# Substitutions in a nanobody against a YceI-like protein

The target was a lipid/polyisoprenoid-binding YceI-like domain-containing protein, possibly one domain of it. The site lay mainly on its beta strands, where charged residues mixed with threonines and small hydrophobic side chains.

Target sequence: MGIFGRKNTTDTTSTTATAPTAAVSPELAALTGTYTIDPAHTTIGFVARHAMVTNVKGGFQEFEGTLHLDGGDPAKSSAVIEVRMDSIDTGSSDRDTHLKSSDFFKTDEFPTMTFRSTKAEALGGDDYRITGDLSLLGVTKPLSIDLEFNGAARDPFGNERVGFEGKTEILRSEWGLTWNAALETGGVLVSDKIKLVFDISAIKQA

Starting nanobody (VHH): QVQLVESGGGLVQPGRSLRLSCAASGYSISLRVMAWYRQAPGKQRELVASIFSAGFTVYADSVKGRFTISRDNGKNTVYLQMNSLKPEDTAVYYCNVGQNEYWGQGTQVTVSS

Here is the predicted structure of the unmutated complex.
């Protein structure tokens, strides 16, 4: 039963001291529910080191996801995210075409990358870790993602929103992505370590 | 043009079962999240169940253990098996693709003695 004494609205200075017991924060408990990822305000991105000196940044433009948040017991929270691999965008159409090809992601054969959580942990404050199975190129392996809760708000249309930032690192070779051929940019080496970065906005379902 | 057509609704007694179908045309559902929503009179539309292309499912707490969502991509169709129906399940049920991208016109389910 995790309690996070964070103010979810702006403005008035009113604060209520919450006892340090195992009591559930009413503000966090009120966030409990099912949320749908809002693709218009979400990014799912990655960073790869190219030729040991340059970062290549990219992202995926099409994805869908559902979160279950339990504000009274964060360990009961869960997430499922499914990414369309052919939506990859690195800012270079030639590179994107190559990344979708049989040399890399084989998006015709493996059209989606999925993450299904198996464990959630409160790390203190607004920090969390979600562990789950990442399926990529037909290979499923566990992955932990560090998350920061950025808050909750009601938007002008009446939607209840939550925000998270997430990051993690993977070794692409663990999912079988070991090919290291020249990219159209002239580089011949792409780092095995890939940084995954997420900026998540999700809307509560009734 | 894209159509989602729901069917299988009706009037049933409490404790009975119904199976809803949602047939899609003009659009392939094979790589999309499909969902069932419901709306009772005077209430907001609420998520009942969703199914991901990889087969993962999500259910509202009020229906867990009673309802099962499934898909047949070869028939471009999504199903909702509704068991142990209760009066509070009375609503218009809507099929959805792409988390609000396309909606069906709905099928009425009424659970009443």
């Amino acid at each position: 039963m995790g309690i996070f004494g964070r103010k979810n609205t702006t403005d008035t200075t009113s604060t209520t001291a919450t006892a340090p017991t195992a009591a559930v924060s009413p503000e966090l408990a009120a966030l409990t529910g099912t949320y749908t990822i809002d693709p218009a305000h979400t990014t799912i991105g990655f960073v790869a080191r190219h030729a040991m000196v340059t970062n290549v940044k990219g992202g995926f433009q099409e994805f869908e996801g559902t979160l279950h948040l339990d504000g009274g017991d964060p360990a009961k929270s869960s997430a499922v995210i499914e990414v369309r691999m052919d939506s990859i965008d690195t800012g270079s159409s030639d590179r994107d075409t190559h990344l979708k090809s049989s040399d890399f992601f084989k998006t015709d054969e493996f059209p989606t990358m999925t993450f299904r959580s198996t464990k959630a942990e409160a790390l203190g404050g607004d920090d969390y870790r979600i562990t789950g199975d990442l399926s990529l190129l037909g290979v499923t392996k566990p992955l932990s993602i560090d998350l920061e809760f950025n808050g909750a708000a009601r938007d002008p249309f009446g939607n209840e929103r939550v925000g998270f930032e997430g990051k993690t690192e993977i070794l692409r070779s663990e999912w079988g992505l070991t090919w290291n051929a020249a990219l159209e940019t002239g580089g011949v080496l792409v780092s095995d370590k890939i940084k995954l970065v997420f900026d998540i906005s999700a809307i509560k379902q009734a | 043009q894209v159509q989602l057509v729901e069917s299988g609704g009706g009037l049933v007694q409490p404790g009975r079962s119904l199976r809803l179908s949602c047939a899609a045309s003009g659009y392939s559902i094979s790589l999309r999240v499909m969902a069932w929503y419901r709306q009772a009179p005077g209430k907001q539309r609420e998520l009942v169940a969703s199914i991901f292309s990889a087969g993962f499912t999500v259910y509202a707490d009020s229906v867990k253990g009673r309802f099962t969502i499934s898909r047949d991509n070869g028939k471009n169709t999504v199903y909702l098996q509704m068991n142990s129906l209760k009066p509070e399940d009375t609503a218009v049920y809507y099929c959805n693709v792409g988390q609000n991208e396309y909606w069906g016109q709905g099928t009425q389910v009424t659970v009443s003695s």

All structures and binding effects here were predicted by computation, and none was measured in a laboratory. Numbering runs sequentially along each chain and follows no antibody scheme. Substitutions always refer to the binder, and each trial was built on and compared with the incumbent, the best design up to that point.

## CDR1 and neighbouring loops around target Glu64

The first trial, p.Arg32His + p.Gly98Asn, was predicted to be strongly deleterious. Binder Arg32 had formed a salt bridge with target Glu64 while sitting near the like-charged Arg84, and Gly98 had only grazed Glu64. The variant could not be placed reliably. Shorter, mostly uncharged histidine may have forfeited the salt bridge, but the two effects could not be separated.

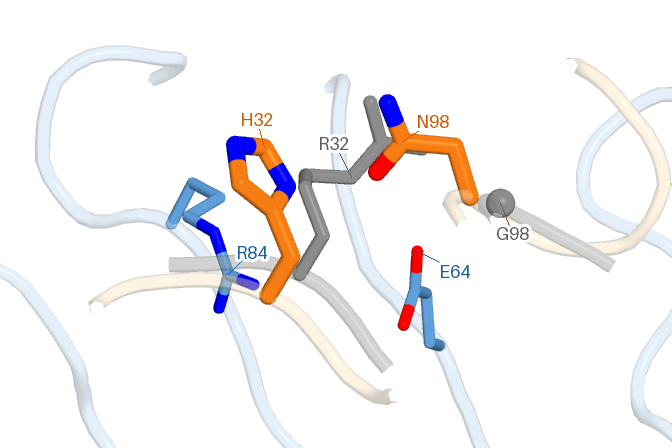
The p.Arg32His + p.Gly98Asn sites near target Glu64 and Arg84, with old side chains gray, new ones orange and target residues blue. Throughout, dashed lines are the polar contacts of just the one model drawn; only those that persist from model to model count as bonds in the text.

Next, p.Ser50Glu + p.Val58Ile was predicted to be strongly beneficial. Binder Ser50 had made no lasting contact, whereas the longer glutamate hydrogen-bonded to target Thr66, and Ile58 packed against that threonine as valine had. Both suited a residue offering a hydroxyl and a methyl group. Binder Gln99 also gained a hydrogen bond to Thr66 and Leu47 met target Gln205, though Phe52 left Thr66. This became the incumbent.

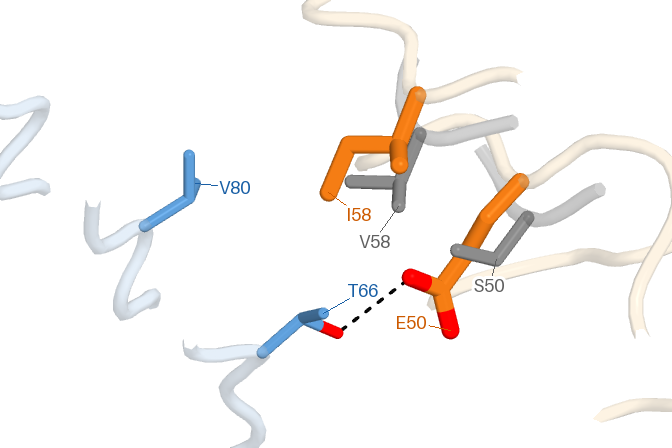
The p.Ser50Glu + p.Val58Ile sites with target Thr66 and Val80.

For p.Val33Thr + p.Phe52Tyr + p.Gln99Ala, the prediction was strongly deleterious. Binder Val33 had held target Glu64 through packing and a backbone hydrogen bond, Phe52 had covered Gly65, Val80 and Glu82, and Gln99 had engaged Thr36, Gly65 and Thr66. No dependable binding mode emerged, so the responsible change was unclear.

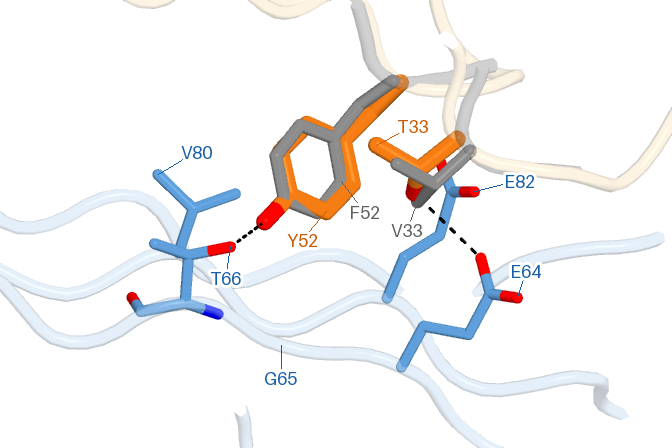
The p.Val33Thr and p.Phe52Tyr sites with target Glu64, Gly65, Thr66, Val80 and Glu82.

The combination p.Arg32Phe + p.Gly98Ile was predicted to be strongly deleterious too, with no trustworthy placement. Phenylalanine could not reproduce the salt bridge to target Glu64, and isoleucine added bulk where the binder had no side chain. Either might have mattered.

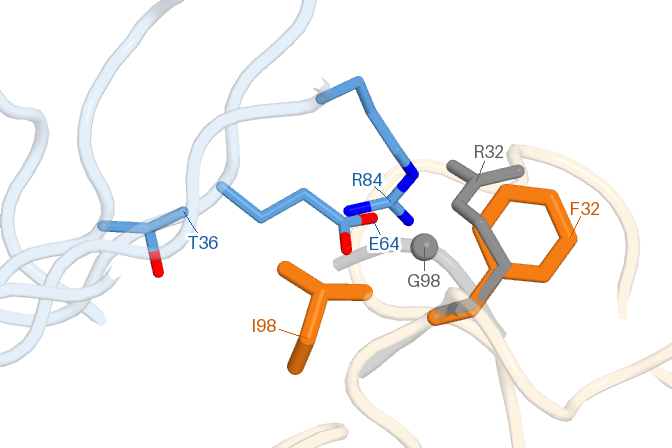
An overlay of p.Arg32Phe + p.Gly98Ile on the earlier pose, with target Thr36, Glu64 and Arg84.

A strongly deleterious effect was predicted for p.Leu31Ile + p.Val33Ile. Binder Ile31 still packed against target Arg84 but lost Pro111, while Ile33 kept valine's contacts with Glu64. Binder Leu47 and Phe52 came away from target Gln205 and Gly65, respectively. These modest losses hardly explained so large a drop.

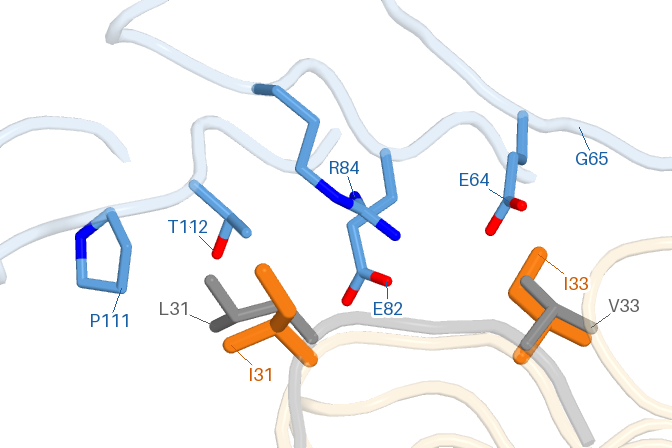
The p.Leu31Ile + p.Val33Ile sites with target Glu64, Arg84 and Pro111.

The trial of p.Leu31Val + p.Val33Gly + p.Ala54Gly was predicted to be beneficial. Binder Val31 gave up target Arg84 and Pro111 and merely brushed Glu64. Gly33 and Gly54 retained backbone hydrogen bonds to target Glu64 and Glu82, which needed no side chain.

The binder also shifted. Its framework Tyr37 met target Gln205 and Ala206, its Leu47 moved from Gln205 to Thr34, and its Arg32 lost both the Glu64 salt bridge and the unfavourable proximity to Arg84. Smaller residues plausibly allowed this reseating, although none could be credited alone. All three were carried forward.

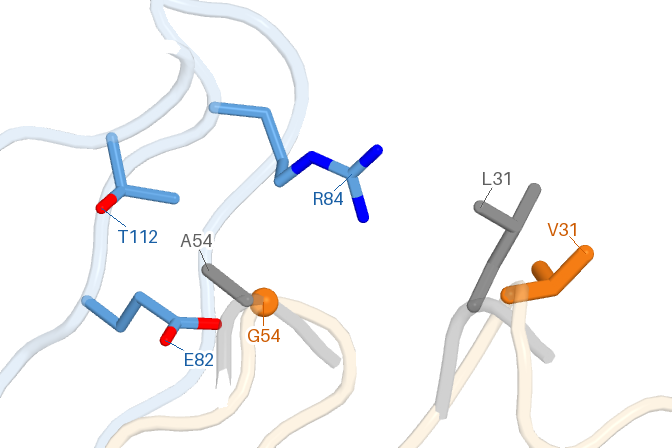
The p.Leu31Val and p.Ala54Gly sites, old binder overlaid on the new pose, with target Glu82, Arg84 and Thr112.

On its own, p.Gly33Ala was predicted to be roughly neutral. The backbone hydrogen bond to target Glu64 persisted. Among other gains, binder Arg32 recovered its salt bridge, but Phe52 lost target Gly65 and Ile81, and Ser53 lost its backbone bond to Glu64. A methyl group seemed tolerable without offering a net advantage, and the incumbent kept glycine.

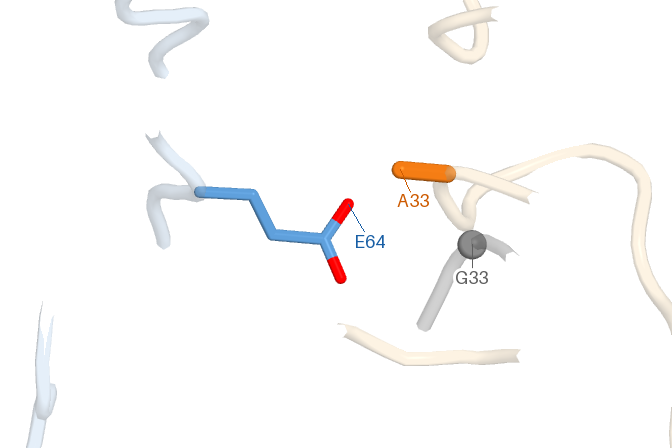
The p.Gly33Ala site with target Glu64.

## CDR2 along the target's strands

The pair p.Phe52Ile + p.Asn96Ala was predicted to be strongly deleterious, and its placement was uncertain. Binder Phe52 had spanned target Glu64, Gly65, Val80, Ile81 and Glu82, while Asn96 had scarcely reached Gln205. A flat ring can lie over the space a glycine leaves on a strand, and branched isoleucine probably fitted less well, though it was not tested alone.

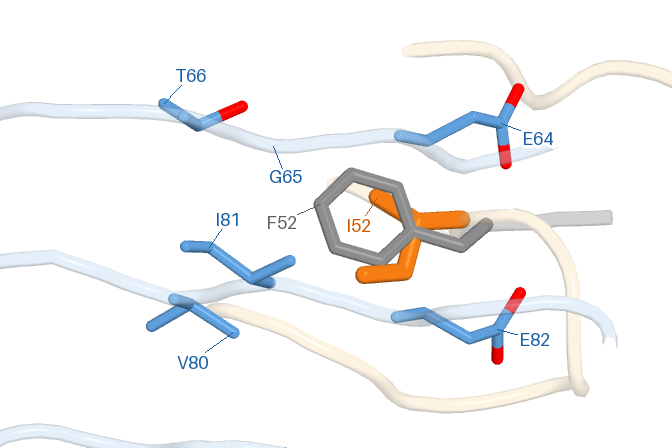
An overlay of p.Phe52Ile on the earlier pose, with target Glu64, Gly65, Val80, Ile81 and Glu82.

With p.Ser30Arg + p.Gly54Ala, the predicted effect was strongly deleterious. Binder Arg30 only skimmed target Asp108 and Pro111, much as serine had skimmed Arg84, and Ala54 kept the backbone bond to Glu82. The binder moved, gaining CDR1 contacts that included a salt bridge from Arg32 to target Glu62, but losing packing on target Thr34, Ile81 and Ala206. The new contacts apparently did not compensate.

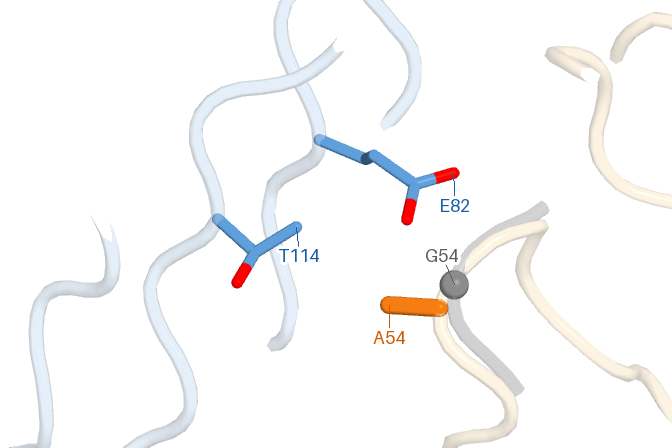
The p.Gly54Ala site, old binder overlaid on the new pose, with target Glu82 and Thr114.

The single substitution p.Gly54Lys was predicted to be strongly deleterious, leaving no credible binding mode. Binder Gly54 had bonded to target Glu82 through its backbone. Lysine might seem a natural partner for glutamate, but this turn had been accommodated only with glycine or alanine, suggesting little room for a long side chain.

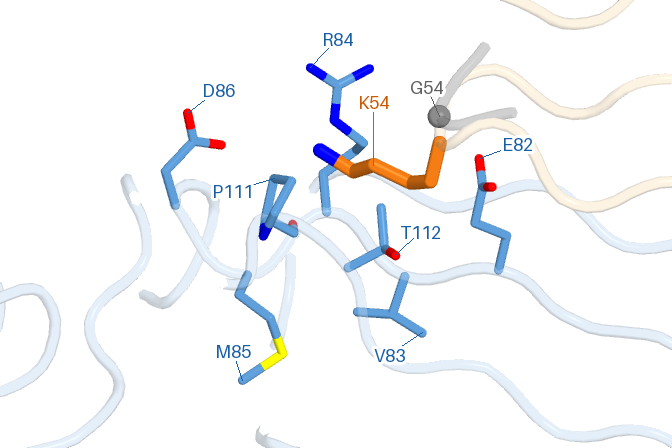
An overlay of p.Gly54Lys on the earlier pose, with target Glu82, Arg84, Asp86 and Thr112.

Then p.Ile58Gly + p.Gly98Asp was predicted to be strongly deleterious. Binder Ile58 had packed against target Thr66 and Val80, whereas glycine just grazed Arg116. Asp98 made no stable contact, and binder Asn100 lost hydrogen bonds to target Lys204 and Gln205. Despite some new packing by binder Glu50 and Phe56, both the lost hydrophobic cover and the loosened CDR3 probably hurt.

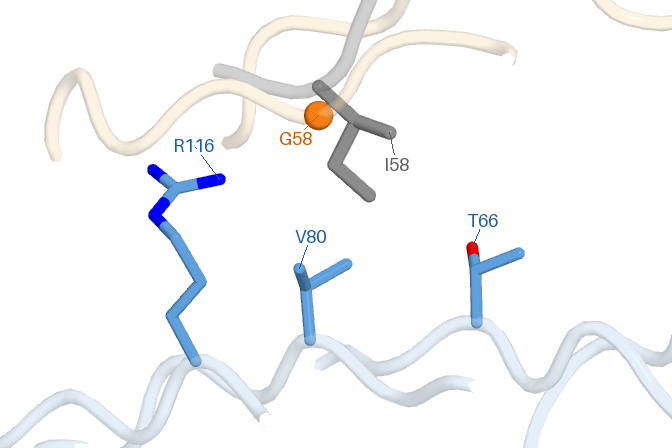
The p.Ile58Gly site with target Thr66, Val80 and Arg116.

Predictions for p.Phe52Tyr + p.Ile58Asp were strongly deleterious as well, with no reliable complex. Both original residues had packed against target Val80. Placing a hydroxyl and a carboxylate by that nonpolar patch could have meant shedding water without gaining polar partners.

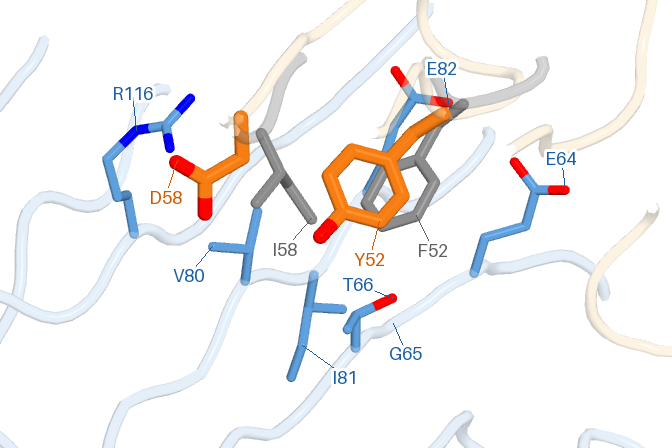
An overlay of p.Phe52Tyr + p.Ile58Asp on the earlier pose, with target Gly65, Thr66, Val80 and Arg116.

Likewise, p.Phe52Tyr + p.Gly54Ala was predicted to be strongly deleterious and gave no secure placement. It altered both the ring over target Gly65 and the turn at Glu82. Every Tyr52 variant had now fared badly, hinting that the hydroxyl did not fit, but alanine's return was also suspect.

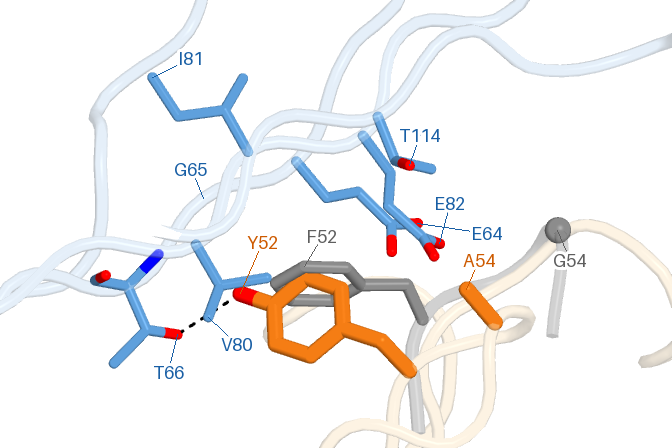
The p.Phe52Tyr + p.Gly54Ala sites with target Gly65, Val80, Glu82 and Thr114.

The double substitution p.Phe56Asp + p.Thr57Asp was predicted to be beneficial. Binder Asp56 surrendered the ring's packing on target Val80 and Arg116, kept its contacts with Glu82 and Thr114, and added a hydrogen bond to Thr114. Asp57 retained the backbone bond to Arg116, while binder Phe52 lost target Ile81. The new bond and extra negative charge near Arg116 may have outweighed repulsion between Asp56 and Glu82. Both aspartates joined the incumbent.

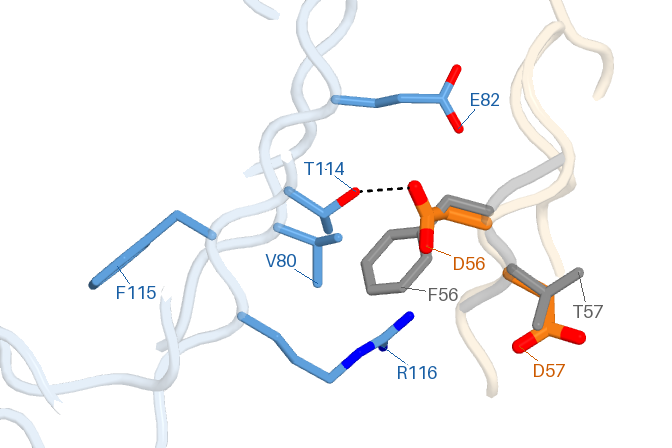
The p.Phe56Asp + p.Thr57Asp sites with target Val80, Glu82, Thr114 and Arg116.

## CDR3 and the centre of the interface

Tested alone, p.Gln99Ala was predicted to be beneficial. Alanine preserved the packing on target Thr36 and Ile203. Binder Tyr37, Asn96 and the Gly98 backbone gained hydrogen bonds to target Gln205, although Tyr37 left Ala206. The shorter side chain presumably let CDR3 settle around Gln205, and it was kept. The third trial had included this same substitution, so its companions or the different background probably explained that result.

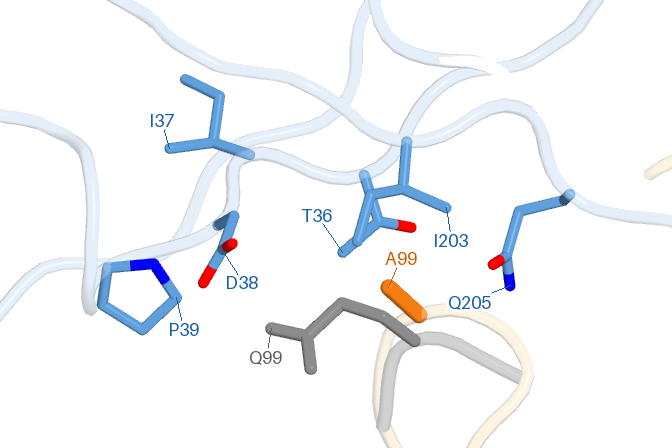
The p.Gln99Ala site with target Thr36, Ile203 and Gln205.

For p.Gly33Ser + p.Phe52Met, a strongly deleterious effect was predicted. Binder Met52 reached the same target residues as phenylalanine, but Ser33 lost the backbone bond to Glu64. Hydrogen bonds also disappeared from binder Gly55 to target Glu82, and from Tyr37 and Asn96 to Gln205. Either substitution could have disturbed the alignment these bonds required.

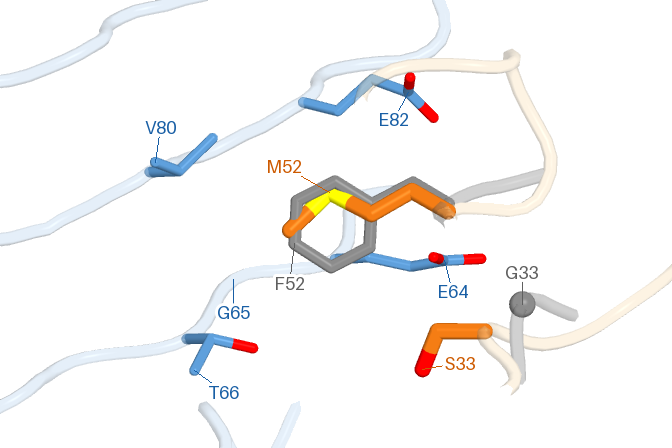
The p.Gly33Ser + p.Phe52Met sites with target Glu64, Gly65, Val80 and Glu82.

## What this target wants from a binder

The best design carried p.Leu31Val + p.Val33Gly + p.Ser50Glu + p.Ala54Gly + p.Phe56Asp + p.Thr57Asp + p.Val58Ile + p.Gln99Ala. It was predicted to be far better than the start, with a confidently modelled interface.

Final sequence: QVQLVESGGGLVQPGRSLRLSCAASGYSISVRGMAWYRQAPGKQRELVAEIFSGGDDIYADSVKGRFTISRDNGKNTVYLQMNSLKPEDTAVYYCNVGANEYWGQGTQVTVSS

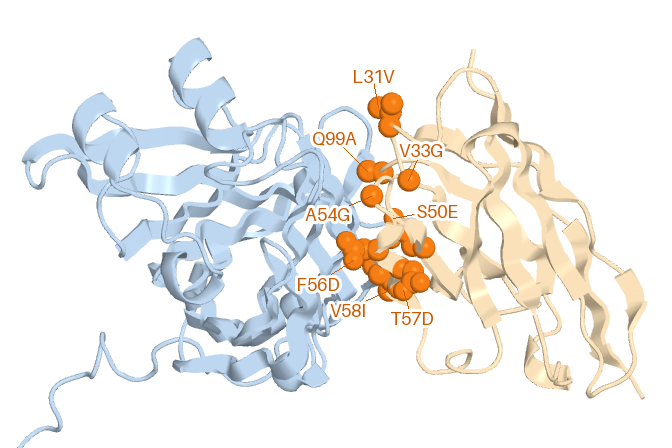
The whole final complex, with the target pale blue, the binder pale orange and side chains differing from the start as orange spheres.

The predictions favoured a binder whose backbone met the target's charged residues: positions 33 and 53 at Glu64, 54 to 56 at Glu82, and 57 at Arg116. Glycine or alanine suited binder position 33, and glycine suited 54. Binder Phe52 and Ile58 supplied aromatic and aliphatic cover around target Val80, flanked by Glu50 and Asp56 bonding to target Thr66 and Thr114. A small Ala99 suited target Thr36 and Ile203, while binder Tyr37, Asn96, Gly98 and Asn100 hydrogen-bonded to target Gln205.

The clearest thing to avoid was lysine at binder position 54. The predictions also disfavoured replacing Phe52, Arg32 or Gly98, and putting glycine or aspartate at 58, although those changes were only ever tested in combination.